# Side-chain replacements in a minibinder against a DUF4404 family protein

The target was a DUF4404 family protein from Methylococcaceae, or possibly one domain of it.

Target sequence: MSQQKLNDVIHELKNQIASLEVSDAQAKQKLQSLVEGLEEKLRSPADAGHHHGLVEEVRDSVEHFEVEHPRITAILNDLMMTLSNMGI

Starting binder sequence: SREEARKLIKKYAEEFEEEIKKFIKENPGLTAAEVIEYFAEKVAEKARKEIKVSADFLLRHAMFSVYEVLYKIKNQ

Structure prediction before any mutation:
Amino acid sequence: MSQQKLNDVIHELKNQIASLEVSDAQAKQKLQSLVEGLEEKLRSPADAGHHHGLVEEVRDSVEHFEVEHPRITAILNDLMMTLSNMGI
Amino acid sequence: SREEARKLIKKYAEEFEEEIKKFIKENPGLTAAEVIEYFAEKVAEKARKEIKVSADFLLRHAMFSVYEVLYKIKNQ
Repeated sequence: MSQQKLNDVIHELKNQIASLEVSDAQAKQKLQSLVEGLEEKLRSPADAGHHHGLVEEVRDSVEHFEVEHPRITAILNDLMMTLSNMGI
Repeated sequence: SREEARKLIKKYAEEFEEEIKKFIKENPGLTAAEVIEYFAEKVAEKARKEIKVSADFLLRHAMFSVYEVLYKIKNQ
């Protein structure tokens, strides 16, 4: 259940990354790195240390995207809550 | 400013630490997300009285700050 929800959020985030303009290259790279970490989490869900680091990356991304990207911000909020339910 | 609001949210979330501990004990069936949502609303409402930023901004950052308090509780 939680892994399917995480996979759904990853898919939605990839769609948003594909829509980002070239001028947002650093932001795009940051989201791509986050996606890679999430995909690794799907393969190894028991790593609690990696989990906390992912939440910190989500927070950093929210701070970057929240002014001009409300849809990406909403997805990142969903992601934070999904990760929280997988373990703290 | 947004930075000031994030600092205030962090402070208020930390002030709820003992109440969060009690709430978890009294409600052992709640998920982490449910606990975070419950206290993030309280933190955001308290901050709204002190600083003028959007309600969405306050709640969003309250969720992260309450998450960090919950992490501390579980990983002392």

All structures and binding outcomes described here were computed, and none was measured in an experiment.

## Mutant 1

The replacements p.Ala33Phe/p.Phe64Gln changed two binder helices. In helix 2, the Ala33 backbone had hydrogen-bonded to target Asn85; in helix 3, Phe64 had rested against target Val58, Arg59, Val62 and Met80. Predicted binding was far weaker, and the binder could not be placed reliably. Glutamine probably suited that largely hydrophobic patch poorly, although added bulk at 33 may also have mattered.

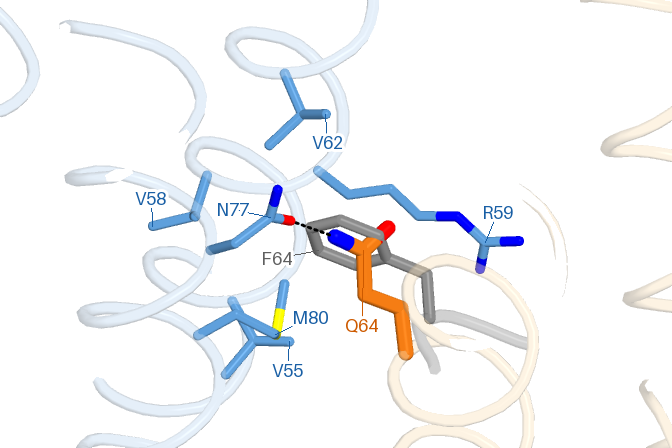
Binder p.Phe64Gln, with the old side chain gray, the new one orange, and target residues including Val58, Val62 and Met80 blue. In every panel, a dashed line is a polar contact in that particular model; some don't hold up in repeat predictions, and the text doesn't count them.

## Mutant 2

In p.Arg6His/p.Tyr67Ile, helix 1 gave up an arginine that touched target Glu63 and paired with Glu66, and helix 3 a tyrosine lying against target His52, Val55, Met80 and Ile88. Predicted binding was greatly reduced, with no dependable model of the complex. Histidine lacks arginine's reach and steady charge, and isoleucine probably could not cover the ring's footprint.

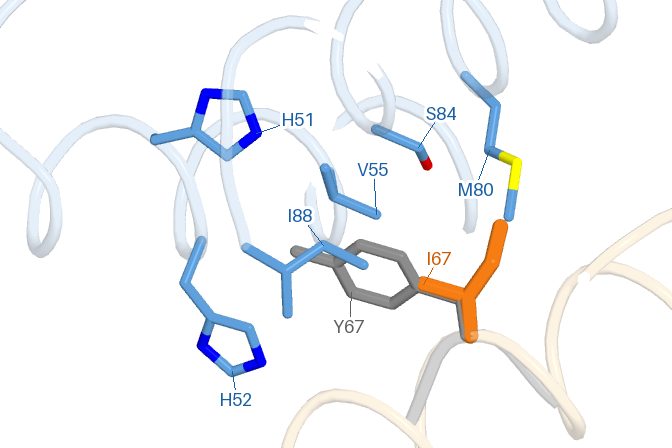
Binder p.Tyr67Ile, laid onto the parent's pose, with target His52, Val55, Met80 and Ile88.

## Mutant 3

Next came p.Arg60Pro/p.Tyr71Leu, both in helix 3. Binder Arg60 had contacted target Val62, Thr73 and Asn77 and formed a salt bridge with Glu66, while binder Tyr71 had touched target His52 and Ile88. The mutant showed much weaker predicted binding and no trustworthy docking. Proline removed the charge and may have distorted the helix; the leucine's share could not be separated.

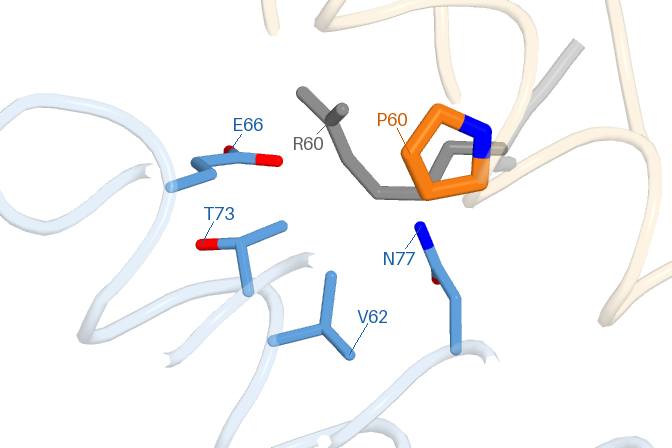
Binder p.Arg60Pro with target Val62, Glu66, Thr73 and Asn77.

## Mutant 4

The pair p.Arg60Phe/p.Lys74Glu exchanged the same arginine, along with a binder lysine lying against target Ile88. Predicted binding was sharply reduced. The new ring met target Val58, Arg59, Val62, Asn77 and Met80, but the bridge to Glu66 was gone, and binder Glu74 only grazed target Ile88. Hydrophobic contact apparently did not compensate, though the charge reversal at 74, near the target's C-terminus, may have contributed.

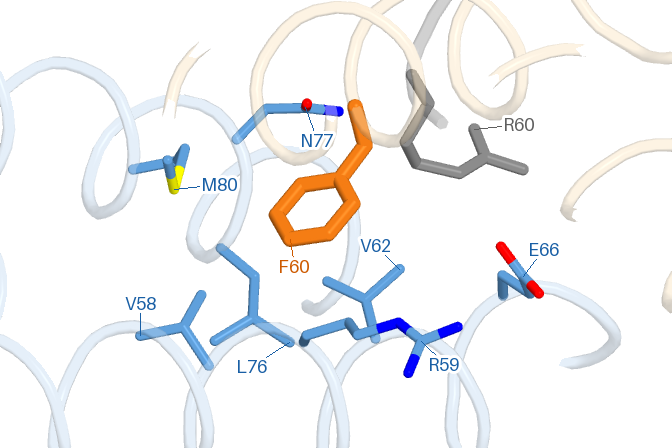
Binder p.Arg60Phe with target Val58, Arg59, Val62, Glu66, Asn77 and Met80.

## Mutant 5

With p.Ala33Trp/p.Tyr67Val, the binder's small residue beside target Asn85 grew, and its ring between target His52, Val55, Met80 and Ile88 shrank. Predicted binding was far weaker, leaving the binder's position uncertain. Valine is short and a poor helix former, and tryptophan may have crowded a close backbone approach.

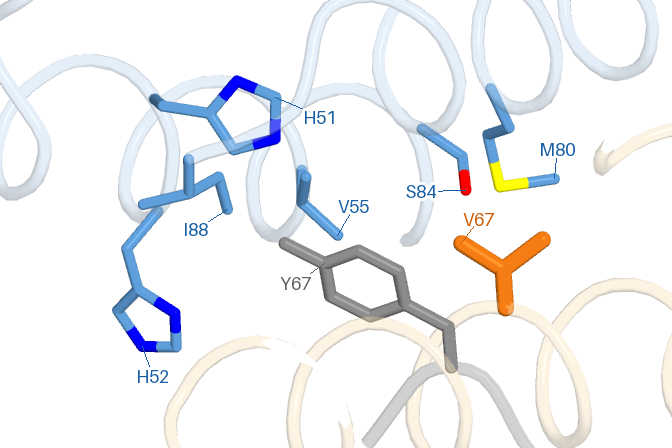
Binder p.Tyr67Val with target His52, Val55, Met80 and Ile88.

## Mutant 6

Both replacements in p.Phe57Met/p.Arg60Glu faced target Glu66, which binder Phe57 had leaned against and binder Arg60 had paired with. A large reduction in predicted binding followed, and no credible complex emerged. The simplest reading was that an attractive pair had become two repelling carboxylates, although the loss of the neighboring ring was not tested alone.

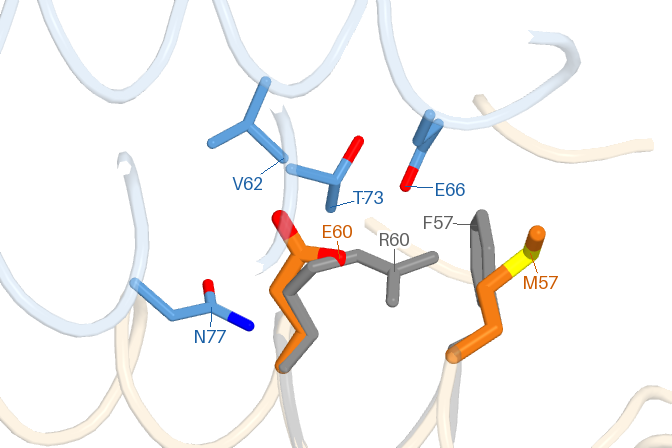
Binder p.Phe57Met/p.Arg60Glu, laid onto the parent's pose, with target Val62, Glu66, Thr73 and Asn77.

## Mutant 7

This mutant carried p.Phe64Asp/p.Glu68Met. Binder Phe64 had covered the target patch around Val58, Val62 and Met80; binder Glu68 had hydrogen-bonded to target His52 while sitting near the like-charged Glu56. Predicted binding was much weaker, and the arrangement of the chains was unresolved. Any relief of repulsion was probably outweighed by putting a carboxylate on a hydrophobic surface and losing the hydrogen bond.

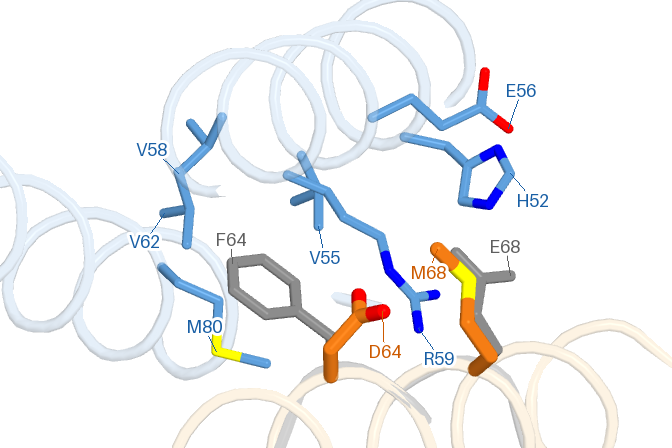
Binder p.Phe64Asp/p.Glu68Met, laid onto the parent's pose, with target His52, Glu56, Val58, Val62 and Met80.

## Mutant 8

The replacements p.Arg6Lys/p.Phe57Glu altered two binder residues that had contacted target Glu66, the arginine through a salt bridge. Predicted binding was reduced. Binder Lys6 paired with target Glu63 instead, binder Glu57 sat close to target Glu66, and binder Arg60 lost touch with target Val62. Adding negative charge to this acidic neighborhood was a plausible cause.

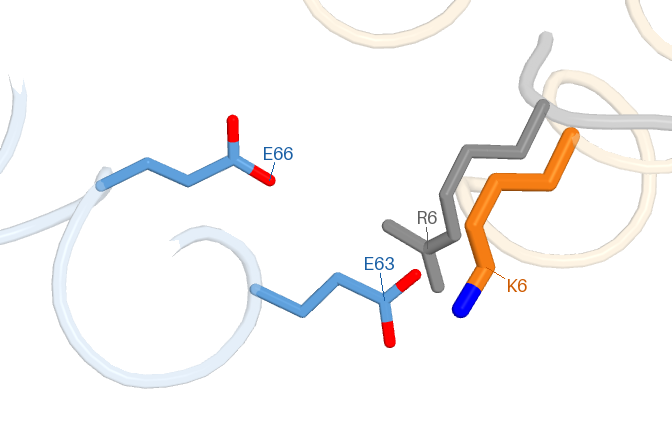
Binder p.Arg6Lys with target Glu63 and Glu66.

## Mutant 9

Near the end of helix 3, p.Tyr71Phe/p.Lys74Leu changed two binder residues touching target Ile88; the tyrosine had also met target His52. Predicted binding was weaker. Binder Phe71 kept both partners, but Leu74 hardly reached the target, and the Ala33 backbone lost its hydrogen bond to target Asn85. Lysine's length or charge may have been useful, although the missing hydroxyl could also have counted.

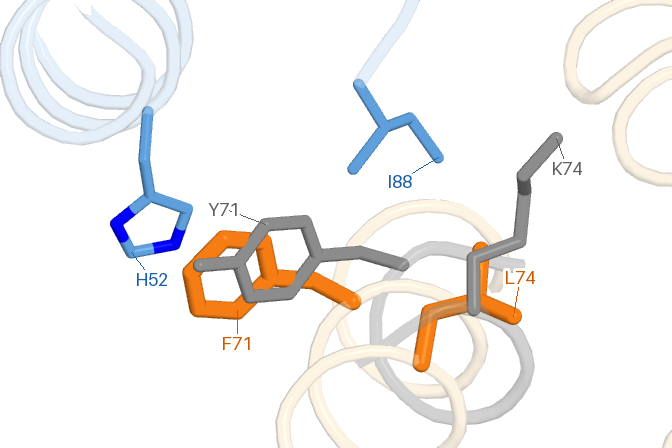
Binder p.Tyr71Phe/p.Lys74Leu with target His52 and Ile88.

## Mutant 10

In p.Met63Leu/p.Tyr71Lys, the binder methionine had only brushed target Met80 and Met81, whereas the tyrosine had lain against target His52 and Ile88. The result was far weaker predicted binding, without a reliable placement. Trading a broad ring for a flexible, charged chain seemed the likelier cause, given how little the methionine had touched.

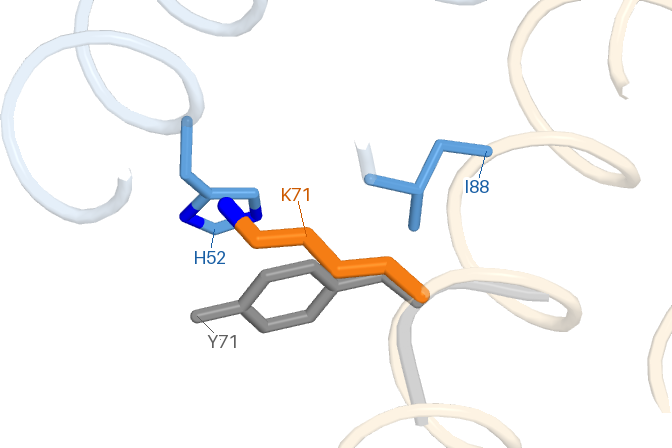
Binder p.Tyr71Lys, laid onto the parent's pose, with target His52 and Ile88.

## Mutant 11

The pair p.Ala32Phe/p.Glu37Lys lay in helix 2, where binder Ala32 had touched target Ser84 and Ile88, and binder Glu37 target Met81. Predicted binding was essentially unchanged, so the starting design remained the parent sequence. Phe32 kept only target Ile88, and Lys37 found no lasting partner. A backbone hydrogen bond to target Asn85 was lost and another to target Arg59 appeared, so gains and losses may have canceled.

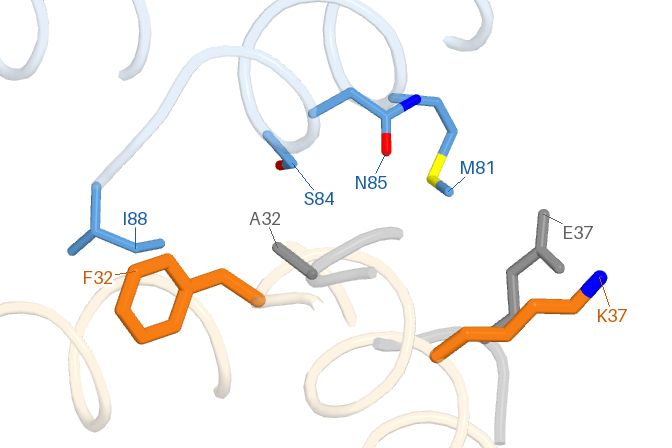
Binder p.Ala32Phe/p.Glu37Lys with target Met81, Ser84, Asn85 and Ile88.

## Mutant 12

Two helix 3 positions changed in p.Ser65Asp/p.Tyr71Trp. Binder Ser65 had hydrogen-bonded to target Arg59, and binder Tyr71 had contacted target His52 and Ile88. Predicted binding was stronger, and this mutant became the parent sequence. Asp65 formed a salt bridge with target Arg59, Trp71 retained both of the tyrosine's partners, and binder Glu68 now also rested against target His52. The charge pair, the larger ring or both could explain the gain.

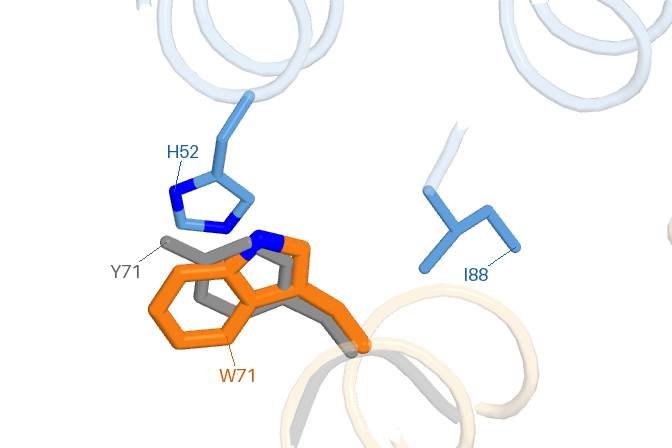
Binder p.Tyr71Trp with target His52 and Ile88.

## Mutant 13

On this parent sequence, p.Ala33Lys/p.Phe64Ser replaced the alanine bonded through its backbone to target Asn85 and the ring touching target Val55, Val58, Arg59, Val62 and Met80. Predicted binding was greatly reduced, and no convincing complex formed. Serine, like glutamine and aspartate before it, probably left the hydrophobic patch poorly covered, though the lysine may have added to the loss.

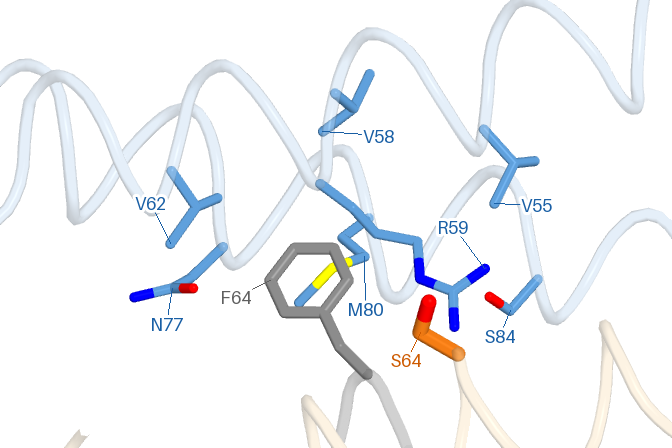
Binder p.Phe64Ser with target Val55, Val58, Arg59, Val62 and Met80.

## Mutant 14

The adjacent replacements p.Tyr67Phe/p.Glu68Leu came next. Binder Tyr67 had contacted target His52, Val55, Met80, Ser84 and Ile88, and binder Glu68 had both touched and hydrogen-bonded to target His52. Predicted binding was much weaker, with the binder's placement in doubt. Since phenylalanine preserved the ring, suspicion fell mainly on leucine, which could not make the glutamate's hydrogen bond.

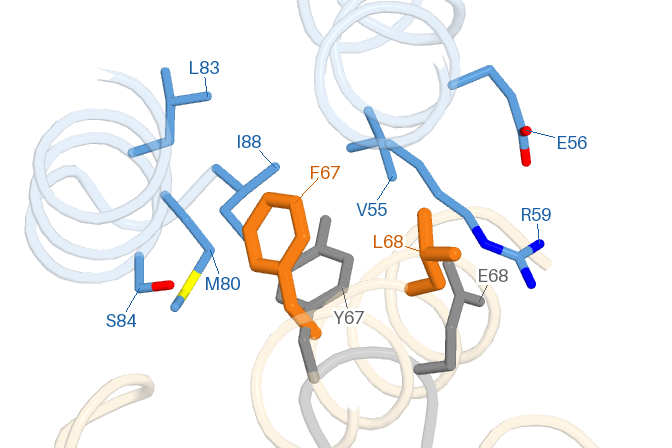
Binder p.Tyr67Phe/p.Glu68Leu with target Val55, Glu56, Arg59, Met80 and Ile88.

## Mutant 15

In p.Ile36His/p.Phe57Tyr, the binder isoleucine in helix 2 had lain against target Met81, and the phenylalanine against target Glu66. Predicted binding was improved, and both replacements entered the parent sequence. His36 hydrogen-bonded to target Ser84, Tyr57 stayed against target Glu66, and binder Lys74 gained a hydrogen bond to the backbone of target Ile88. These polar contacts may have outweighed the loss of the backbone bond to target Asn85, but neither replacement was tested alone.

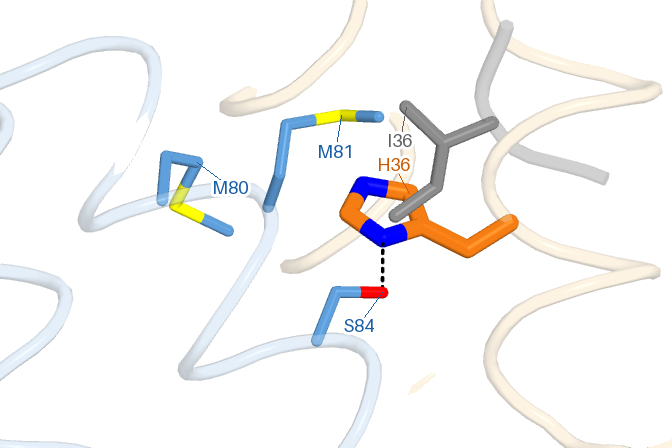
Binder p.Ile36His with target Met80, Met81 and Ser84.

## Mutant 16

The pair p.Arg60Phe/p.His61Ile removed the binder's salt bridge and its neighboring hydrogen bond to target Glu66. Predicted binding was far weaker. Phe60 met target Val62, Thr73 and Leu76, and Ile61 met target Glu63, while binder Tyr57 and Trp71 parted from target Glu66 and Ile88, respectively. Binder Arg2 made new contacts, but these apparently could not make up for stripping the glutamate of its polar partners.

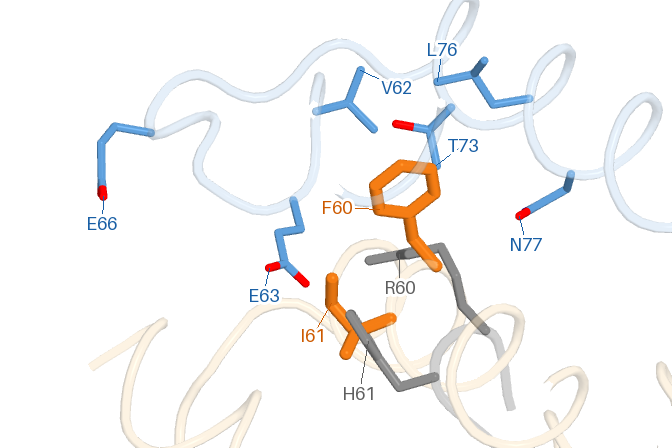
Binder p.Arg60Phe/p.His61Ile with target Val62, Glu63, Glu66, Thr73 and Leu76.

## Mutant 17

The combination p.Ala32Phe/p.Tyr67Phe changed two binder residues touching target Ile88; the tyrosine had also contacted target His52, Val55 and Met80. Predicted binding was stronger, and both replacements were kept. Phe32 spread across target Ser84, Gly87 and Ile88, and Phe67 added target His51 to the tyrosine's partners, while binder Leu70 lost target Ile88. Broader ring contact probably helped. Phe67 was evidently tolerated here, which pointed again to p.Glu68Leu in mutant 14, although the backgrounds differed.

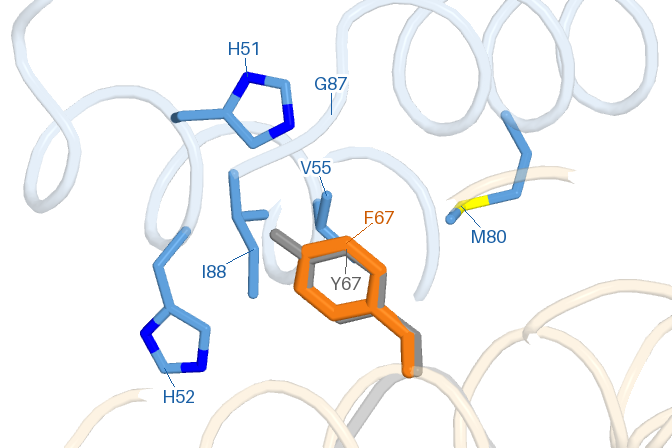
Binder p.Tyr67Phe with target His51, His52, Val55, Met80, Gly87 and Ile88.

## What this target wants from a binder

Mutant 17 was the best design overall, with a confidently modelled interface and far stronger predicted binding than the start. It carried p.Ala32Phe/p.Ile36His/p.Phe57Tyr/p.Ser65Asp/p.Tyr67Phe/p.Tyr71Trp.

Final binder sequence: SREEARKLIKKYAEEFEEEIKKFIKENPGLTFAEVHEYFAEKVAEKARKEIKVSADYLLRHAMFDVFEVLWKIKNQ

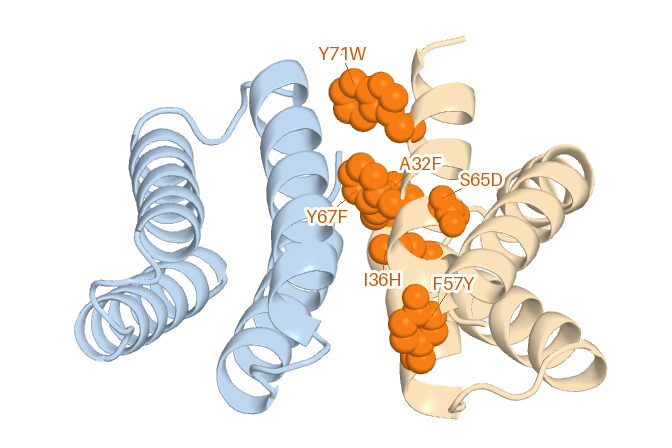
The whole final complex, with the target pale blue, the binder pale orange, and side chains that differ from the start as orange spheres.

Because replacements came in pairs, preferences at single positions remain inferences. The predictions favor an aromatic stripe along binder helix 3: Phe64 on target Val58, Val62 and Met80; Phe67 on target His52, Val55, Met80 and Ile88; and Trp71 on target Ala48, His52 and Ile88.

Around that stripe, they favor matched polar partners. Binder Arg60 and His61 engage target Glu66, with a ring at 57 alongside. Binder Asp65 pairs with target Arg59, binder Glu68 hydrogen-bonds to target His52, and binder Lys74 reaches target Ile88. On helix 2, Phe32 and His36 suit the target's C-terminal stretch around Ser84, with position 33 kept small.

The predictions argue against polar residues at binder position 64, non-aromatic ones at 67 or 71, acids facing target Glu66, proline within helix 3, and hydrophobic substitutes for Arg60, His61 or Glu68.